Client: The target is a TIGR02449 family protein from Clostridium: MTKEELEEKLQAELEWVKYRLRMLDIMEKKLYQMRDVAQKSAKNISAEERNDLNKKIKWLEMQVNALDEESRHE

The starting binder is this nanobody: QVQLVETGGGLVQPGGSLKLSCAASGSVSSIRDMGWYRQAPGKQRELVATMVRDIPDISEDSVKGRFTISRDNAKNTVYLQMNSLKPEDTAVYYCNAYDGRRGRRTYWGQGTQVTVSS

Predicted complex (target, then binder):
């Protein structure tokens, strides 16, 4: 492996780590949103409101799973 | 090689709107993340919004509700709709893209100036 080939490989690894960190940051924000929605659903609210919040949690969960997949995909 | 070209910047009065476009060209088939950063004079570049697959995220609290990111997959283009603009939104706006397949590279545009002043 030439010095140039090693430098390219290491740069690619760095870019992957940077990308993964961005994906994890977005996931963290989505997880906080899910926590907030769950806290609202645990209060005394109408069945209609709880159903709407549960749909939002499921939608956020789908997004978190997709971002997790991107953070592991090569 | 991927080239990013930003358009849509300009001078606007407070309360106005602008729509930025970032068109990606070249070897774009494996790009899955495109986004917008901005850099105001004397400040660090900050992430504004990202589009990962079809998942938008508005990263800055100060622009939530005012800015929207969207994508046209057929044109390999992402848009940043900026409404209710304020002087503090004045910055150079940069598009970026990440190609996570072979190469694992981040690409940047040259930037487009947005100036909000009365």

Where do they meet?

Consultant: Along a helical surface, where the target's Tyr19, Met23, Ile26 and Leu67 offer packing, and Glu13, Glu15, Glu69 and Glu70 supply negative charge. The nanobody, numbered sequentially rather than by an antibody scheme, reaches it through its CDR loops. Nothing here is measured; structures and outcomes alike are predictions.

Client: What does the mutant Ile55Pro/Thr106Leu do?

Consultant: Ile55 in CDR2 rests against the target's Gln63 and Leu67, and Thr106 in CDR3 hydrogen-bonds to its Glu15. Predicted affinity falls sharply, and the binder cannot be placed reliably. Proline may distort the loop and leucine lacks a hydroxyl, so either could be responsible.

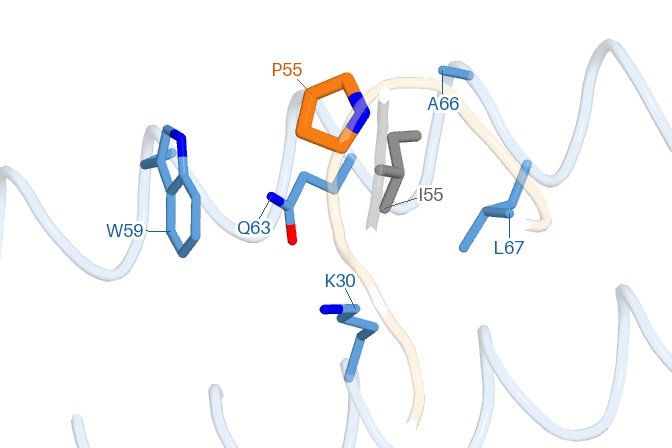
Ile55Pro overlaid on the earlier pose, with the old side chain gray, the new one orange, and target residues including Gln63 and Leu67 blue. In every panel, a dashed line is a polar contact in that particular model; some don't hold up in repeat predictions, and the text doesn't count them.

Client: And Arg53His?

Consultant: Arg53 in CDR2 forms salt bridges with the target's Glu69 and Glu70. The mutant ranks worse than the start, with no dependable pose. Histidine, shorter and mostly neutral, probably cannot maintain that charge pairing.

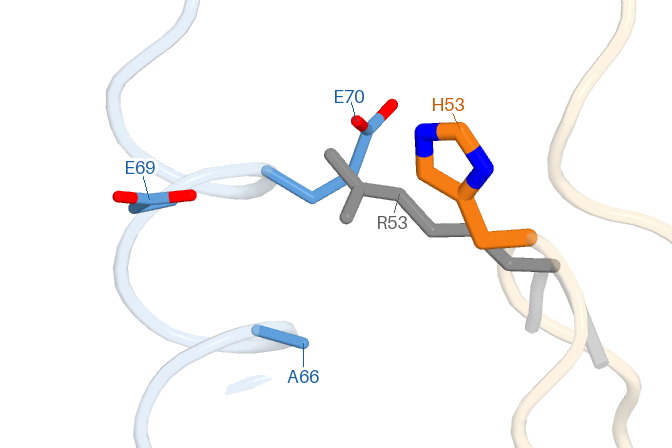
Arg53His beside the target's Ala66, Glu69 and Glu70.

Client: What about Tyr98Leu?

Consultant: Tyr98 in CDR3 lies against the target's Glu15 and Tyr19. Leucine is expected to reduce affinity. Its contacts are uncertain, though a branched aliphatic side chain may fit here less well than the flat ring.

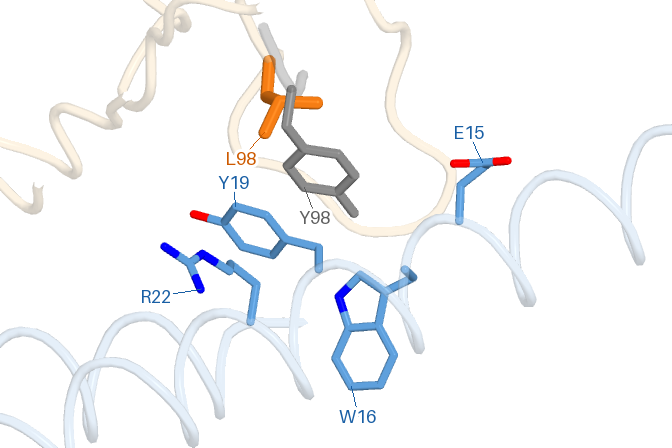
Tyr98Leu with the target's Glu15, Trp16, Tyr19 and Arg22.

Client: How does Arg32His/Arg104Phe fare?

Consultant: Arg32 in CDR1 pairs with the target's Glu70, while Arg104 in CDR3 pairs with its Glu13 and touches Ala12 and Trp16. This ranks far worse, and no convincing pose emerges. Removing positive charge opposite an acidic surface is a plausible cause, but the replacements cannot be judged separately.

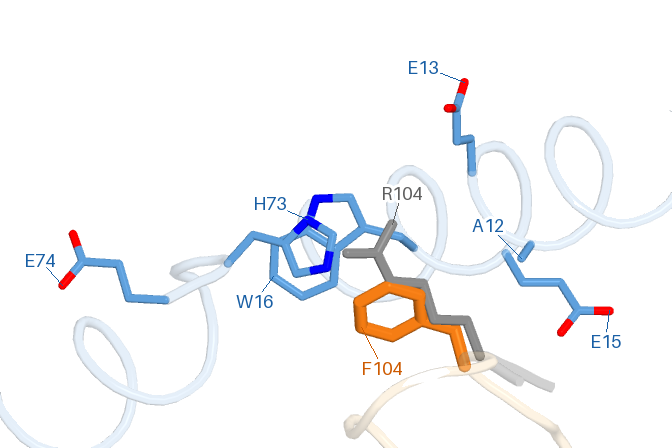
Arg104Phe near the target's Ala12, Glu13 and Trp16.

Client: What happens with Asp33Leu?

Consultant: Asp33 in CDR1 touches the target's Tyr19 and forms a salt bridge with its Arg22. Predicted affinity rises, making this mutant the current lead. Leu33 packs against both residues, and the binder's Leu47 and Thr50 gain contact with the target's Arg22 and Ile26, respectively. The broader packing apparently outweighs the lost salt bridge.

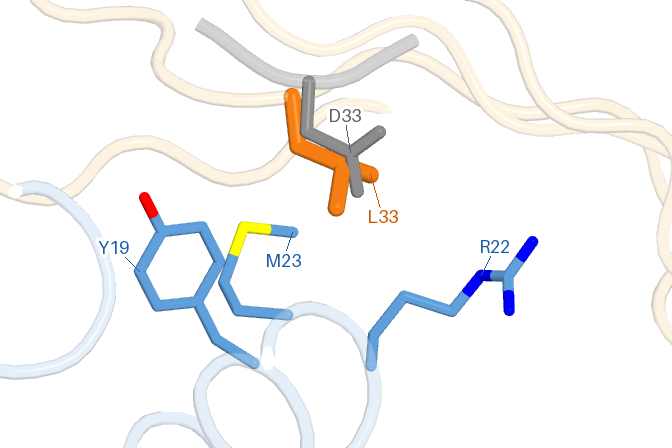
Asp33Leu with the target's Tyr19, Arg22 and Met23.

Client: With Leu33 kept, what does Tyr98Phe do?

Consultant: Tyr98 now contacts the target's Glu15, Trp16 and Tyr19. Predicted affinity is essentially unchanged, so the current lead stays. Phenylalanine keeps the same partners, suggesting that the hydroxyl contributes little.

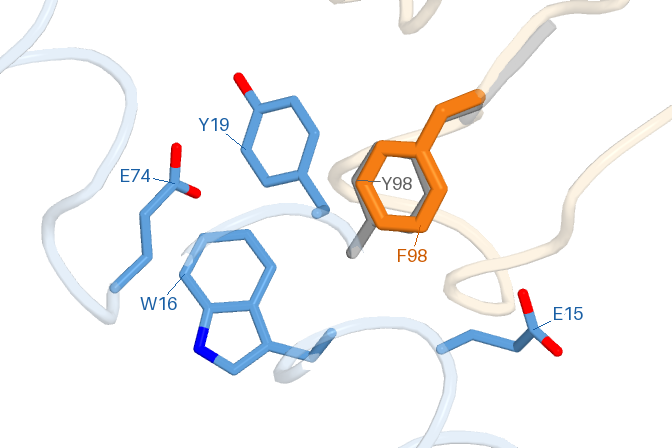
Tyr98Phe beside the target's Glu15, Trp16 and Tyr19.

Client: And Ile55Leu/Asp57Gln?

Consultant: Both sit in CDR2. Ile55 meets the target's Gln63 and Leu67; Asp57 touches its Ile26 and pairs with Lys29, though close to the like-charged Asp25. The mutant ranks far worse and lacks a trustworthy pose. Losing the salt bridge, reshaping the hydrophobic contact, or both may cost more than easing the repulsion returns.

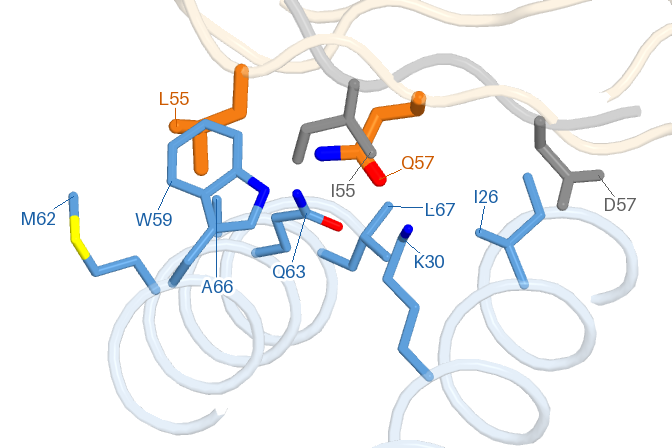
Ile55Leu/Asp57Gln with target residues including Ile26, Gln63 and Leu67.

Client: What about Ile55Gly alone?

Consultant: That removes the side chain lying against the target's Gln63 and Leu67. Predicted affinity falls steeply, and the binder's placement becomes uncertain. Ile55 probably serves as a hydrophobic anchor, although glycine may also loosen the loop.

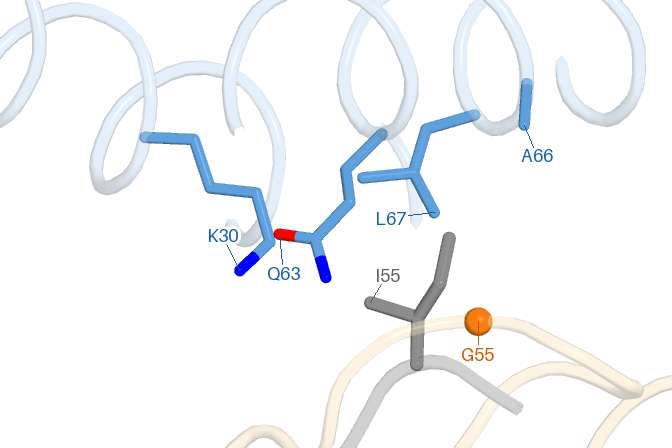
Ile55Gly overlaid on the earlier pose, near the target's Gln63, Ala66 and Leu67.

Client: How does Leu33Ile/Gly100Ala compare?

Consultant: Leu33 contacts the target's Tyr19 and Arg22, and Gly100 in CDR3 grazes its Glu74. The mutant ranks about level with the current lead and is not kept. Ile33 meets the target's Tyr19 and Met23, and Ala100 gains contact with Tyr19 as the binder's Arg32 loses it. Packing seems to be redistributed without net benefit.

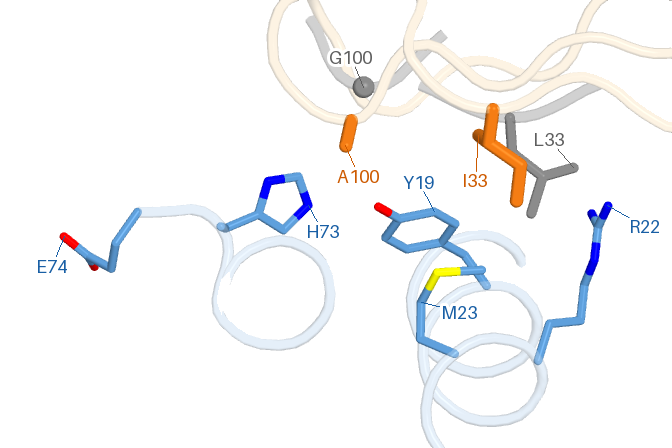
Leu33Ile/Gly100Ala with the target's Tyr19, Arg22, Met23 and Glu74.

Client: What does Arg53Tyr do?

Consultant: In the current lead, Arg53 lies against the target's Ala66 and Glu70 and bridges to Glu69 and Glu70. The replacement is expected to reduce affinity. Tyrosine packs against Glu70 and hydrogen-bonds to it, and the binder's Arg32 adds packing there, but these contacts seem a poor substitute for the salt bridges.

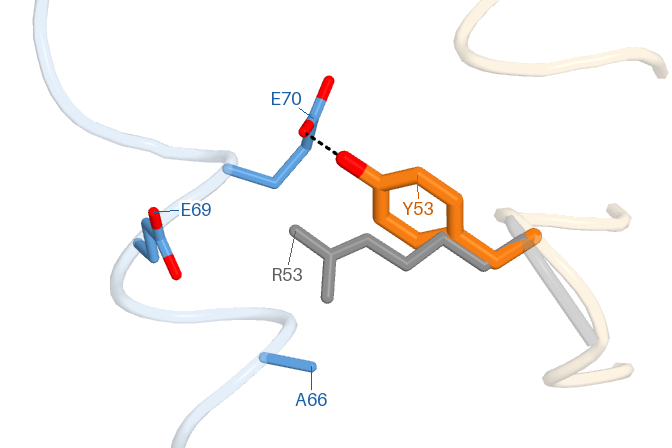
Arg53Tyr beside the target's Ala66, Glu69 and Glu70.

Client: And Tyr98Gln/Thr106Ser?

Consultant: Tyr98 touches the target's Glu15, Trp16 and Tyr19, and Thr106 hydrogen-bonds to Glu15. This pair ranks better and joins Leu33 in the current lead. Gln98 keeps only the Tyr19 contact, while Ser106 has a backbone hydrogen bond with Glu15. The binder's Arg32 and Arg101 now engage the target's His73, although some packing against its Tyr19, Arg22 and Ile26 disappears. A shift toward His73 may explain the gain, which cannot be assigned to either replacement alone.

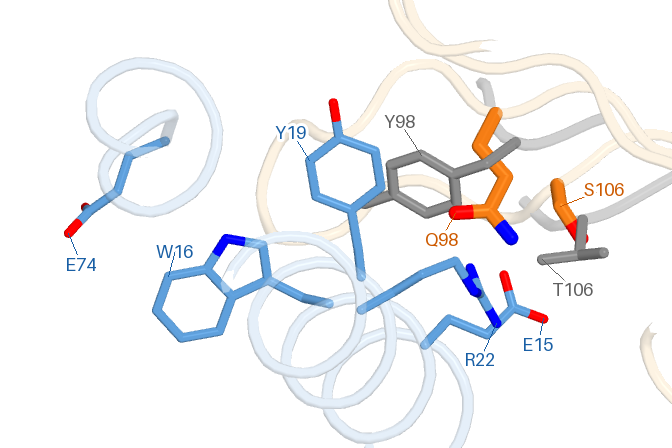
Tyr98Gln/Thr106Ser with the target's Glu15, Trp16 and Tyr19.

Client: On that background, what about Gly103Ser?

Consultant: Gly103 in CDR3 only brushes the target's Ala12. Predicted affinity falls. Serine lightly touches Ala12 and Glu13, and the binder even gains packing elsewhere, so the contacts do not explain the result.

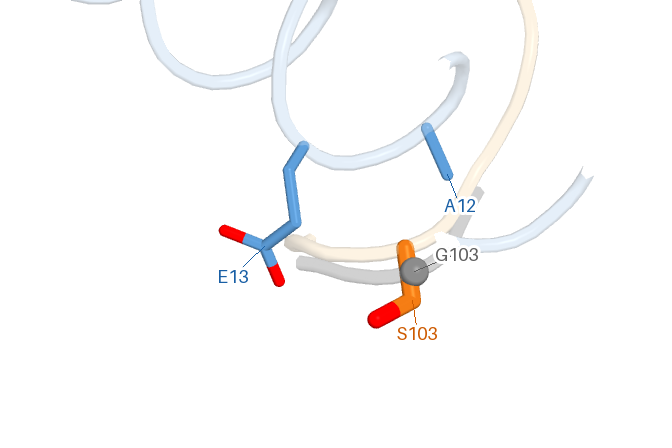
Gly103Ser near the target's Ala12 and Glu13.

Client: How does Pro56His/Gly100Asp fare?

Consultant: Pro56 in CDR2 skims the target's Lys30, and Gly100 has faint contact with its Trp16, Tyr19 and His73. The pair is expected to reduce affinity greatly. His56 remains marginal and Asp100 finds no stable partner. Contacts around the target's Arg22 rearrange, and the binder's Arg32 lets go of His73. Altered loop shape or added negative charge near an acidic surface could be to blame.

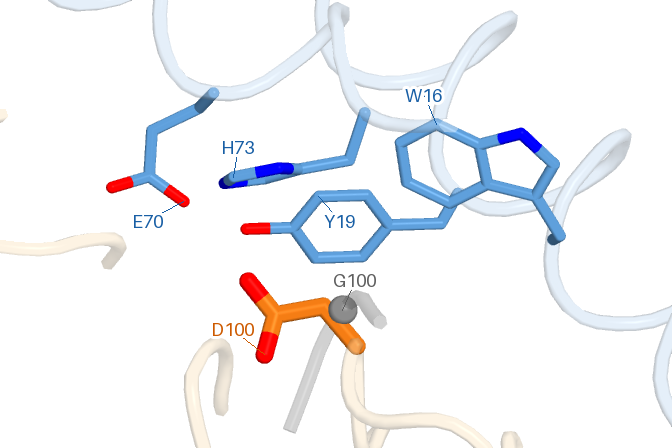
Gly100Asp with the target's Trp16, Tyr19, Glu70 and His73.

Client: What happens with Ile55Leu/Arg104Asn?

Consultant: Ile55 still rests on the target's Gln63 and Leu67, whereas Arg104 now only grazes its Ala12 and Glu15. The mutant ranks worse. Both new residues keep those contacts, but the binder's Arg53 loses the target's Ala66 and Glu69, and Arg32 loses its hydrogen bond to His73. The cost may therefore be indirect, and could stem from either replacement.

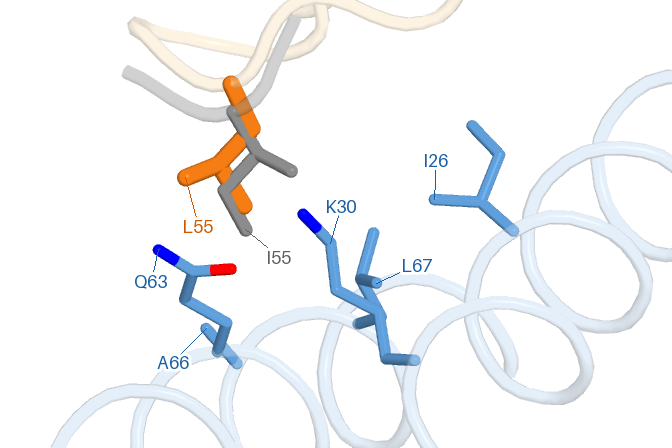
Ile55Leu beside the target's Gln63, Ala66 and Leu67.

Client: And Arg105Ala?

Consultant: Arg105 in CDR3 forms salt bridges with the target's Glu8 and Glu15 and lies along Gln11, Ala12 and Glu15. With alanine, predicted affinity falls. The small side chain makes no lasting contact, and the binder's Arg102 loses packing against the target's Glu13. Arginine's reach and charge probably both matter.

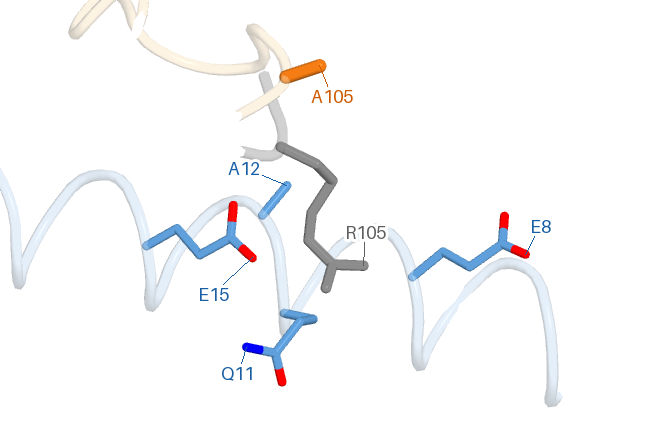
Arg105Ala with the target's Glu8, Gln11, Ala12 and Glu15.

Client: What about Asp99Gln/Ser106Gln?

Consultant: Asp99 in CDR3 just reaches the target's His73, and Ser106 has its backbone hydrogen bond with Glu15. This ranks worse than the current lead. Gln99 has no steady partner, and Gln106 only brushes Glu15. Despite new contacts elsewhere, the binder's Arg101, Arg102 and Arg105 each lose an interaction, suggesting that CDR3 sits less well.

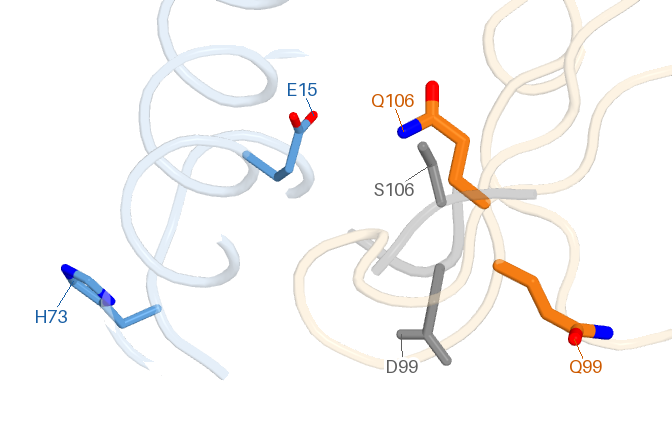
Asp99Gln/Ser106Gln with the target's Glu15 and His73.

Client: What does Arg53Phe/Asp57Trp do?

Consultant: Arg53 pairs with the target's Glu69 and Glu70, and Asp57 with its Lys29. Predicted affinity falls a long way. Phe53 lies against Glu70 and Trp57 against the target's Ile26 and Lys29, while the binder's Arg101 loses His73. Aromatic packing apparently cannot replace the charge pairs, though each replacement's share is unknown.

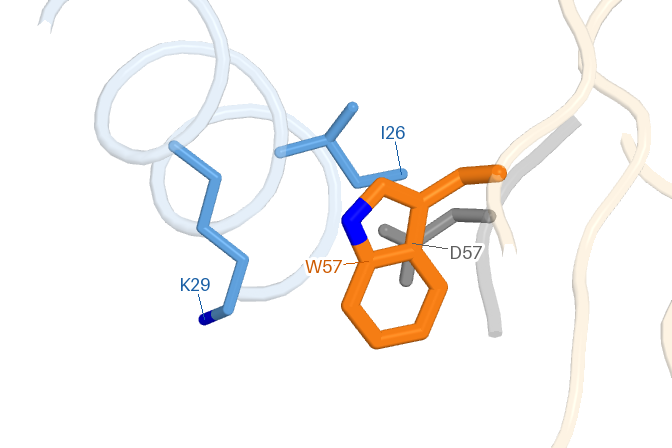
Asp57Trp beside the target's Ile26 and Lys29.

Client: Which design is best overall?

Consultant: Asp33Leu/Tyr98Gln/Thr106Ser, which ranks far better than the start and has an interface predicted with moderate confidence. Its sequence is: QVQLVETGGGLVQPGGSLKLSCAASGSVSSIRLMGWYRQAPGKQRELVATMVRDIPDISEDSVKGRFTISRDNAKNTVYLQMNSLKPEDTAVYYCNAQDGRRGRRSYWGQGTQVTVSS

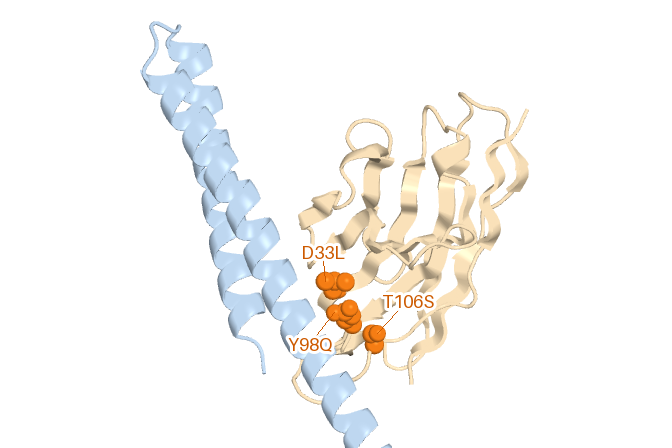
The whole final complex, with the target pale blue, the binder pale orange and the Asp33Leu/Tyr98Gln/Thr106Ser side chains as orange spheres.

Client: So what does this target want from a binder?

Consultant: The predictions favor arginines facing its glutamates, combined with hydrophobic packing along its helices. Single replacements support the binder's Arg53 opposite Glu69 and Glu70, Arg105 opposite Glu8 and Glu15, and Ile55 against Gln63 and Leu67. They also favor leucine over aspartate at binder position 33, beside the target's Tyr19. The binder's Arg32 and Asp57 look useful for pairing with Glu70 and Lys29, but that evidence comes only from double mutants.

In CDR3, the predictions favor Gln98 together with Ser106, facing the target's Tyr19 and Glu15; phenylalanine is tolerated in place of Tyr98, whereas leucine ranks worse. They argue against trading Arg53 for a ring, stripping the side chain from position 55 or 105, or assuming that a residue with little contact, such as Gly103, is free to change.